# Reading a nanobody interface with a DUF2642 protein

The target was a DUF2642 domain-containing protein from Paenibacillus.

Target sequence: MRSFLKPSRMTLMERLALHVKKDIALEAKDFSSEPGVLQKVGLHFIKVEEQYFIPGSLQEIVLLGTPPKHTGSNVVVRSTYRGNITGKILRTGTDFVELLIPTTEEDERDWVLIPYINVISIEKS

Starting nanobody, numbered sequentially along the chain: QLQLVESGGGLVQAGGSMRLSCAASRNIHYYRVGWHRQAPGKQRELVAKIGQEITKYADSVKGRFTISRDNTKNTVYLQMNSLKVEDTAVYYCAARVRSLSKEYWGQGTQVTVSS

The predicted pose of the binder on its target:
Amino acid sequence: MRSFLKPSRMTLMERLALHVKKDIALEAKDFSSEPGVLQKVGLHFIKVEEQYFIPGSLQEIVLLGTPPKHTGSNVVVRSTYRGNITGKILRTGTDFVELLIPTTEEDERDWVLIPYINVISIEKS
Amino acid sequence: QLQLVESGGGLVQAGGSMRLSCAASRNIHYYRVGWHRQAPGKQRELVAKIGQEITKYADSVKGRFTISRDNTKNTVYLQMNSLKVEDTAVYYCAARVRSLSKEYWGQGTQVTVSS
């Protein structure tokens, strides 16, 4: 049986390309964006509204919209920036993990991409 | 930055109806939006919440209040029916993208229900 990690050959930039024309929100140290339309995914940069960002340097990228129904394992992701993150794993790409993170409301979830530079470990919980 | 403006409050007799509006300065579609209220001498409480996947209500208002969203007008509504004197409060609209993000608040609108 395959790993609970749900591996994928997709890069972060390829994953983001599937969300073009949809809204995202960006998190980094001392920076949180408002929702903005993902206009373009280039080789190294994404355009969100009228600004360009380097996705691999962000802490989290929040995908806005209706998240997929999920059947993956519960995991704990140890991050470099906010400790342990508990959620359901959707996939691990070549350079990112994709999670559904529960909120204070039982049925609300944050749909998030986390670049591996910000991930210390992933454990099944 | 996101700005929220509540409107629609005022004086109404018990048993009456009123609709509050929360107009947003930007696209509200992806925000989780809640109506809260604060009665004199009480703590602020959540009344109703609308998100991407769920809608929730406080027990005290279930069946009487309905939260809804009109994305074409960037506005969230609170329809209040069968109003009671106990519903008298300042009503606030609050929005955030996700649980850990900054929450934006309106200035509030007074609702007064007379017997």

Every structure and change in binding described here was predicted by computation, and none was observed in an experiment.

## CDR2 and CDR1

The first candidate, E53Q, left predicted affinity about where it was in the starting design, which remained the template (the best design so far). In CDR2, the binder's Glu53 had formed a salt bridge with target Arg109 and a backbone hydrogen bond to target Glu108, whose negative charge lay close to its own. Gln53 only grazed Glu108. Removing the charge took away a repulsion along with an attraction, and the two may have cancelled.

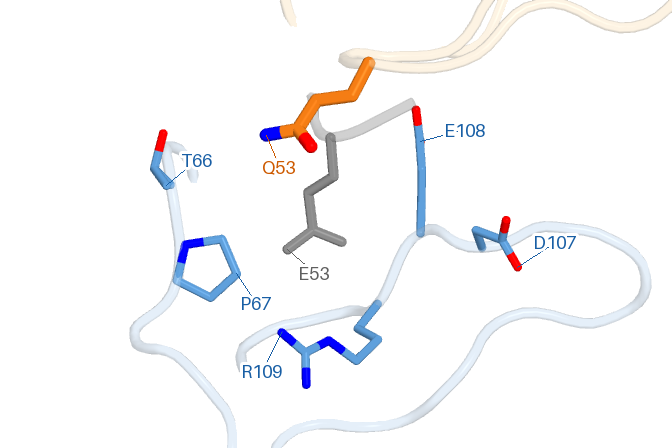
E53Q near target Asp107, Glu108 and Arg109, with the old side chain in gray, the new one in orange and target residues in blue. Dashes in these pictures mark polar contacts in a single prediction; some don't hold up in repeat predictions, and the text doesn't count them.

When Y30F was introduced into CDR1, modelled binding stayed about the same. The binder's Tyr30 had rested against target Asp23, Leu64 and Gly65, and phenylalanine kept all but the Gly65 contact. The ring appeared to do most of the work here, with little help from the hydroxyl.

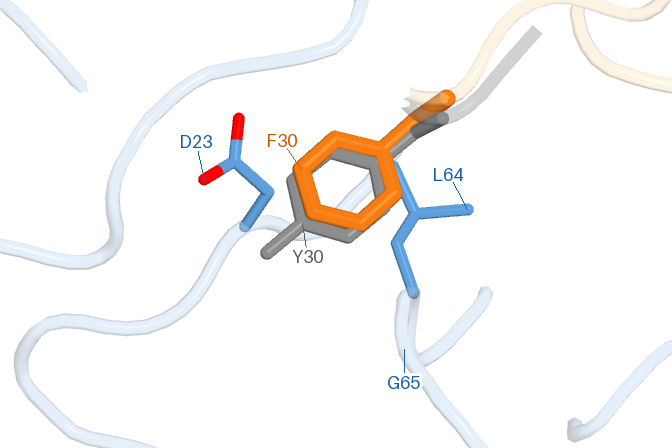
Y30F beside target Asp23, Leu64 and Gly65.

The Y31L variant was predicted to bind about as tightly as the template. The binder's Tyr31 had leaned on target Pro35, whereas leucine found no lasting partner. Binder Arg26 and Tyr30 picked up polar contacts with target Asp23, which may have offset that loss and the loss of the salt bridge to target Arg109.

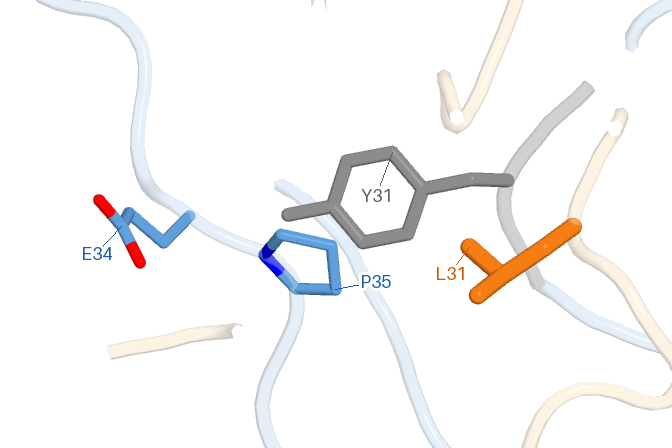
Y31L next to target Glu34 and Pro35.

With K56Y, the binder ranked alongside the template in computed affinity. Its Lys56 had only brushed target Glu105, and tyrosine made no consistent contact, so there was apparently little to lose. The starting design was still the template.

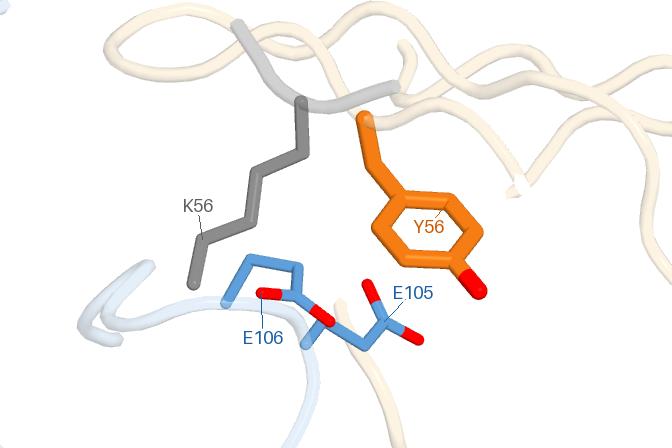
K56Y with target Glu105 and Glu106.

## Arginines facing the target's strands

The R98A variant performed far better than the template in predicted binding and became the new template. The binder's Arg98, in CDR3, had looked well connected: it formed salt bridges with target Glu27 and Glu60 and pressed against Val62 and Asp110, though it also sat near the target's positive Arg82. Alanine kept only the Val62 contact, while binder Leu100 gained contacts with target Glu27 and Tyr81.

A plausible reading is that arginine was too bulky for this spot, and that a methyl group let the loop settle against the strands. Salt bridges do not always repay the cost of crowding a site and stripping water from charged groups.

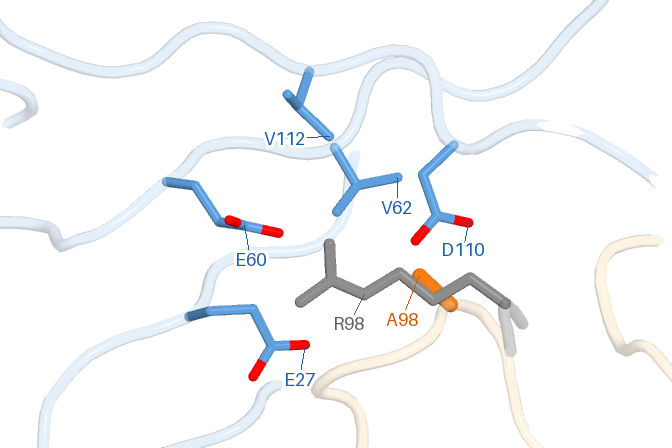
R98A among target Glu27, Glu60, Val62 and Asp110.

The R32I variant's expected affinity sank below that of the new template. In CDR1, Arg32 had formed salt bridges with target Glu108 and Asp110 and a hydrogen bond to the backbone of Arg109. Isoleucine, which can do neither, touched target Glu105 instead. The whole binder shifted, and its Leu2 and Arg26 lost their hold on target Glu34. This arginine seemed to anchor the binder's orientation, and it was kept.

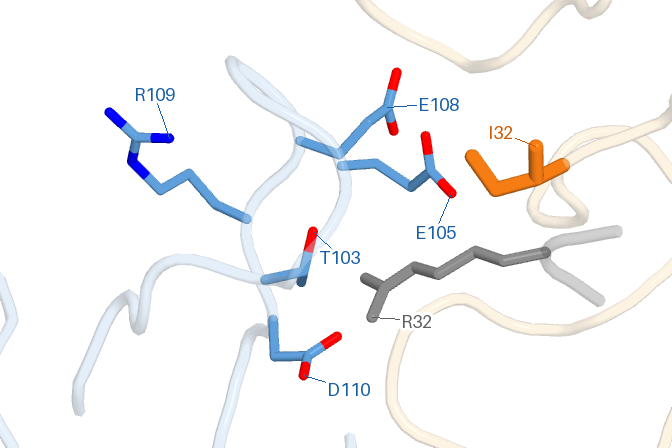
R32I with target Glu105, Glu108, Arg109 and Asp110.

## CDR2 and the target's acidic loop

The I54S mutation boosted predicted affinity and joined R98A in the template. The binder's Ile54 had simply lain against target Glu108. Serine preserved that contact and added hydrogen bonds to Glu108 through both its backbone and its side chain. A hydroxyl probably suited this run of acidic residues better than a purely hydrocarbon side chain did.

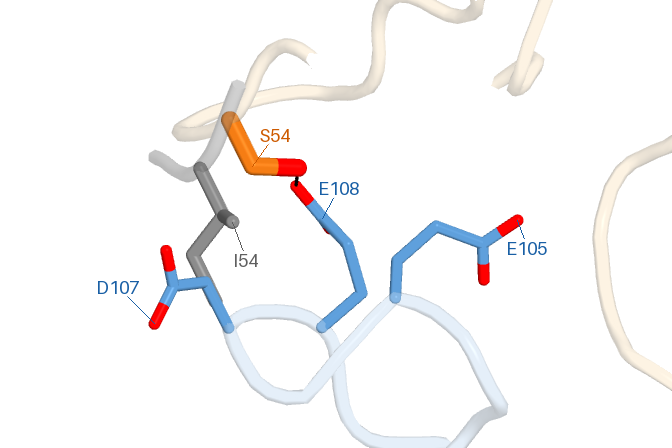
I54S beside target Glu105, Asp107 and Glu108.

## Along CDR3

When K102P was introduced, computed binding hardly moved, and the template was unchanged. The binder's Lys102 had made a backbone hydrogen bond to target Ser32, and proline nestled against the same residue instead. The positive charge at this position appeared dispensable.

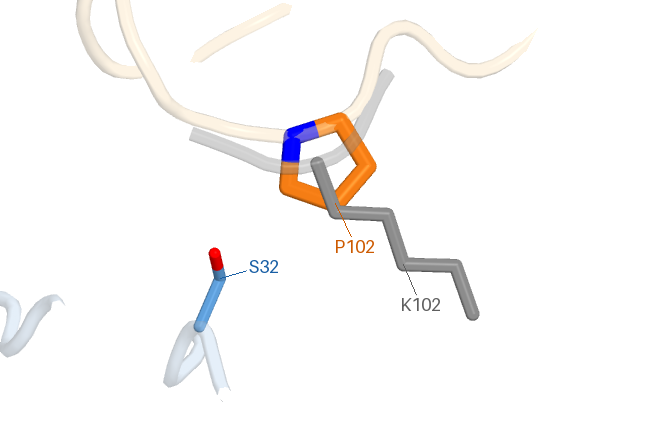
K102P next to target Ser32.

The A98G variant was modelled as binding less tightly than the template and was set aside. The binder's Ala98 had touched target Val62, but glycine lost that contact and scarcely reached target Asp110. Shrinking this residue evidently had a limit. The methyl group probably supplied useful hydrophobic contact, and glycine may also have made the loop more flexible.

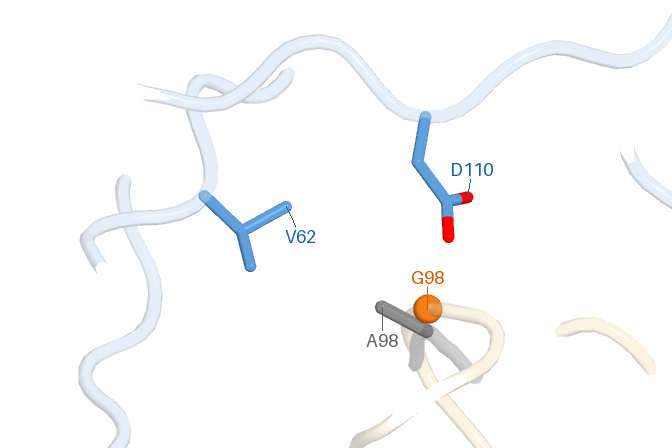
A98G with target Val62 and Asp110.

With L100W, the binder was predicted to rank level with the template. Its Leu100 had contacted target Glu27, Glu60, Tyr81 and Arg82. Tryptophan kept those neighbors and added a hydrogen bond to target Gln59. There seemed to be room for a large ring here, but the extra bond brought no clear benefit, and leucine stayed.

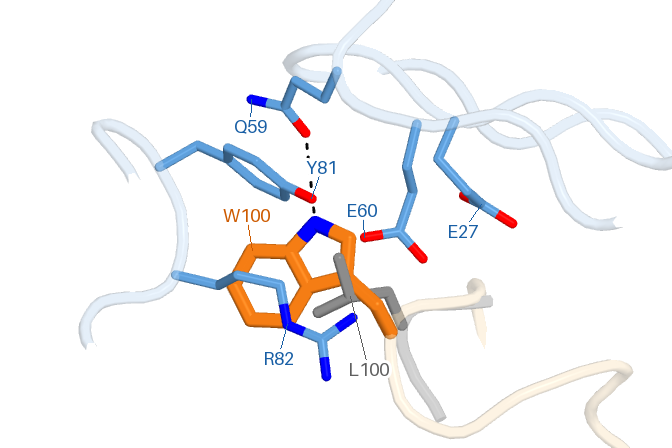
L100W among target Glu27, Gln59, Glu60, Tyr81 and Arg82.

The S101F variant performed worse than the template in modelled binding and was dropped. The binder's Ser101 had hydrogen-bonded to target Glu27. Phenylalanine spread across target Ala25, Leu26, Glu27, Ser32 and Val62, but it gave up that bond, and binder Lys102 lost its backbone bond to Ser32. The broader contact probably could not make up for placing a nonpolar ring against a carboxylate and disturbing the loop's hydrogen bonds.

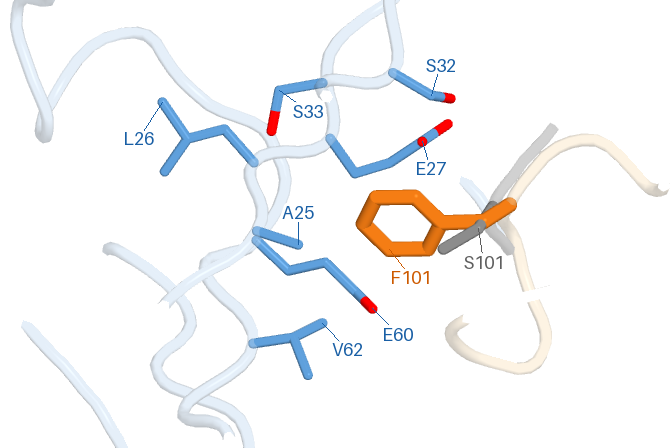
S101F with target Ala25, Leu26, Glu27, Ser32 and Val62.

## Around target Glu108

The Q52S variant's predicted affinity stayed level with the template's. The binder's Gln52 had held target Glu108 through a backbone hydrogen bond, which serine kept while adding another from its side chain. The backbone contact may have been all this position needed, and glutamine remained.

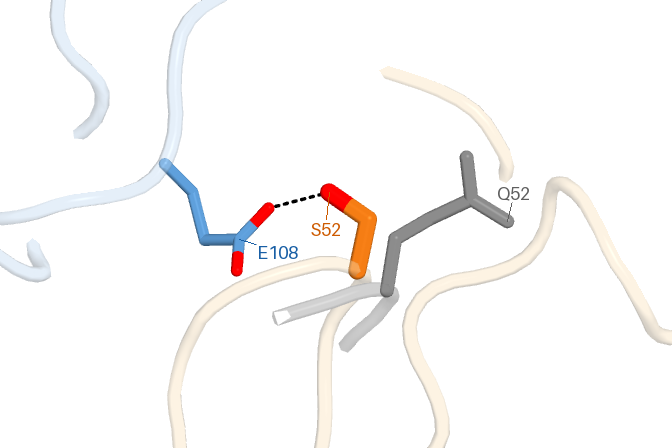
Q52S beside target Glu108.

The E53Q mutation, now made on the I54S/R98A template, raised predicted affinity and was carried forward. Glutamate and glutamine made the same backbone hydrogen bond to target Glu108, so the local contacts did not explain the gain. Farther away, binder Tyr31 gained a hydrogen bond to target Glu34, and the backbone of binder Ser101 gained one to target Glu27. Binder Leu100 traded target Tyr81 and Arg82 for Ser32, and binder Val97 left target Leu64.

The same mutation had been neutral in the starting design, where Glu53 formed a salt bridge with target Arg109. That bridge disappeared with R98A, so removing a negative charge beside an acidic loop may now have come at no cost. A mutation's value can depend on the template that receives it.

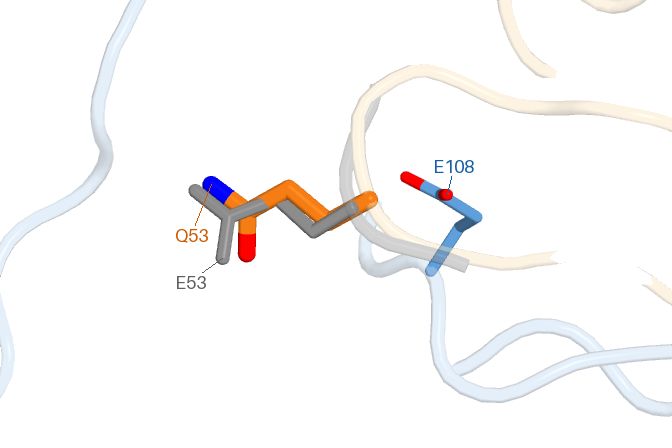
E53Q next to target Glu108.

## CDR3 and CDR2 against the loops and strands

When K102E was introduced into this template, predicted binding weakened sharply, and lysine was retained. Glutamate kept the backbone hydrogen bond to target Ser32 but no longer lay against that residue. Binder Ser101 also lost its hydrogen bond to Ser32, and binder Tyr31 lost its bond to target Glu34. Since uncharged proline had been tolerated earlier, the likely problem was the new negative charge, on a loop that faced acidic target residues such as Glu27 and Glu34.

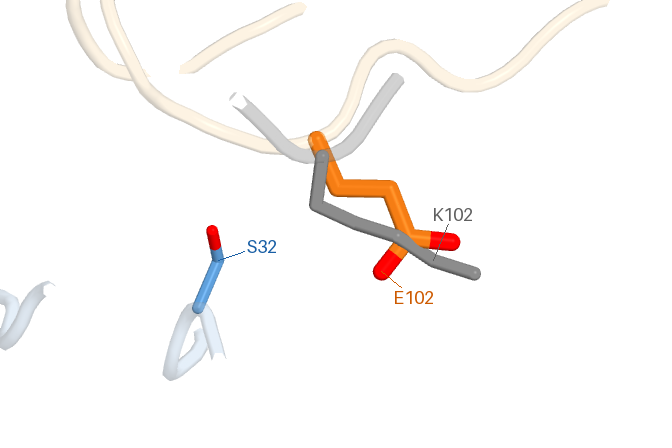
K102E with target Ser32.

The S54H variant was computed to bind about as tightly as the template, which kept its serine. Histidine reproduced the contacts of binder Ser54 with target Glu108, and it also touched target Asp107 and hydrogen-bonded to its backbone. Taken with the isoleucine result, this suggested that hydrogen bonding mattered more than size at position 54.

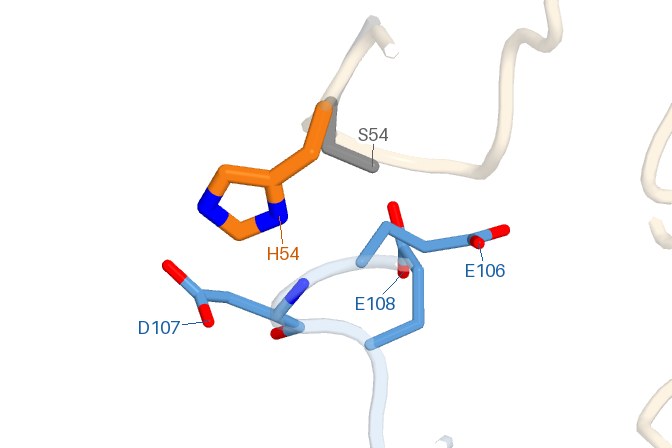
S54H beside target Glu106, Asp107 and Glu108.

With A98W, the binder ranked far below the template in predicted affinity. Where its Ala98 had met only target Val62, tryptophan also reached Ala25, Glu27 and Asp110. Its neighbors rearranged: binder Leu100 left target Ser32, and binder Ser101 lost its backbone bond to target Glu27. As with arginine, a large side chain made more contacts of its own but probably kept the rest of CDR3 from seating well.

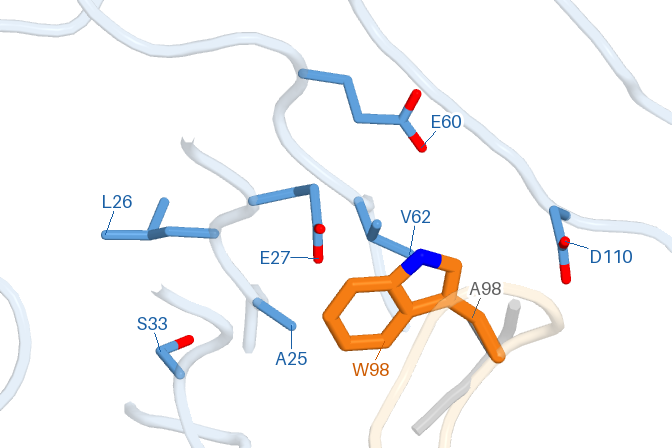
A98W among target Ala25, Glu27, Val62 and Asp110.

## The whole interface

The best design of the series was E53Q/I54S/R98A. It ranked far above the starting nanobody in predicted binding, and its interface was modelled with confidence.

Final sequence: QLQLVESGGGLVQAGGSMRLSCAASRNIHYYRVGWHRQAPGKQRELVAKIGQQSTKYADSVKGRFTISRDNTKNTVYLQMNSLKVEDTAVYYCAARVASLSKEYWGQGTQVTVSS

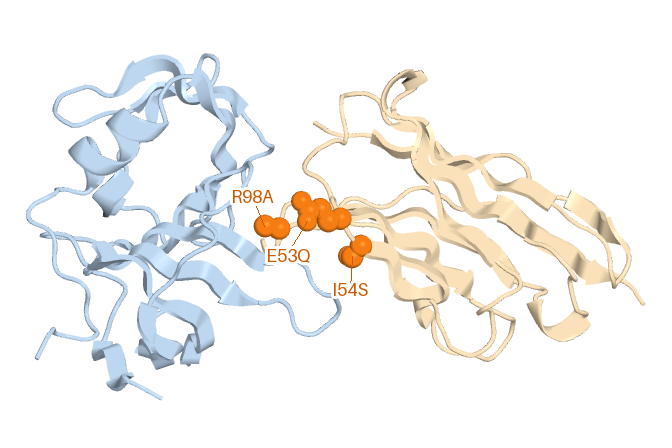
The final complex, with the target in pale blue, the binder in pale orange and the side chains changed by E53Q/I54S/R98A as orange spheres.

Against this largely acidic surface, the predictions favored a CDR3 that could sit close. That meant alanine at binder position 98, against target Val62, and a small hydrogen-bond donor, serine, at 101, facing target Glu27 and Ser32. In CDR1, they favored keeping Arg32 beside target Glu108 and Asp110. In CDR2, the backbone of positions 52 to 54 held target Glu108, ideally with neutral glutamine at 53 and a hydrogen-bonding side chain such as serine or histidine at 54.

Binder Arg26 and Lys49 also formed salt bridges, the first with target Glu34 and the second with Glu105 and Glu106, though neither was varied. Binder positions 30, 31, 52, 56 and 100 tolerated the replacements tried.

The predictions argued against glycine or a bulky residue at binder position 98, a large nonpolar ring at 101, a negative charge at 102 and a hydrophobic replacement for Arg32. Throughout, suitable size and charge were a better guide to predicted binding than how many target residues a side chain touched.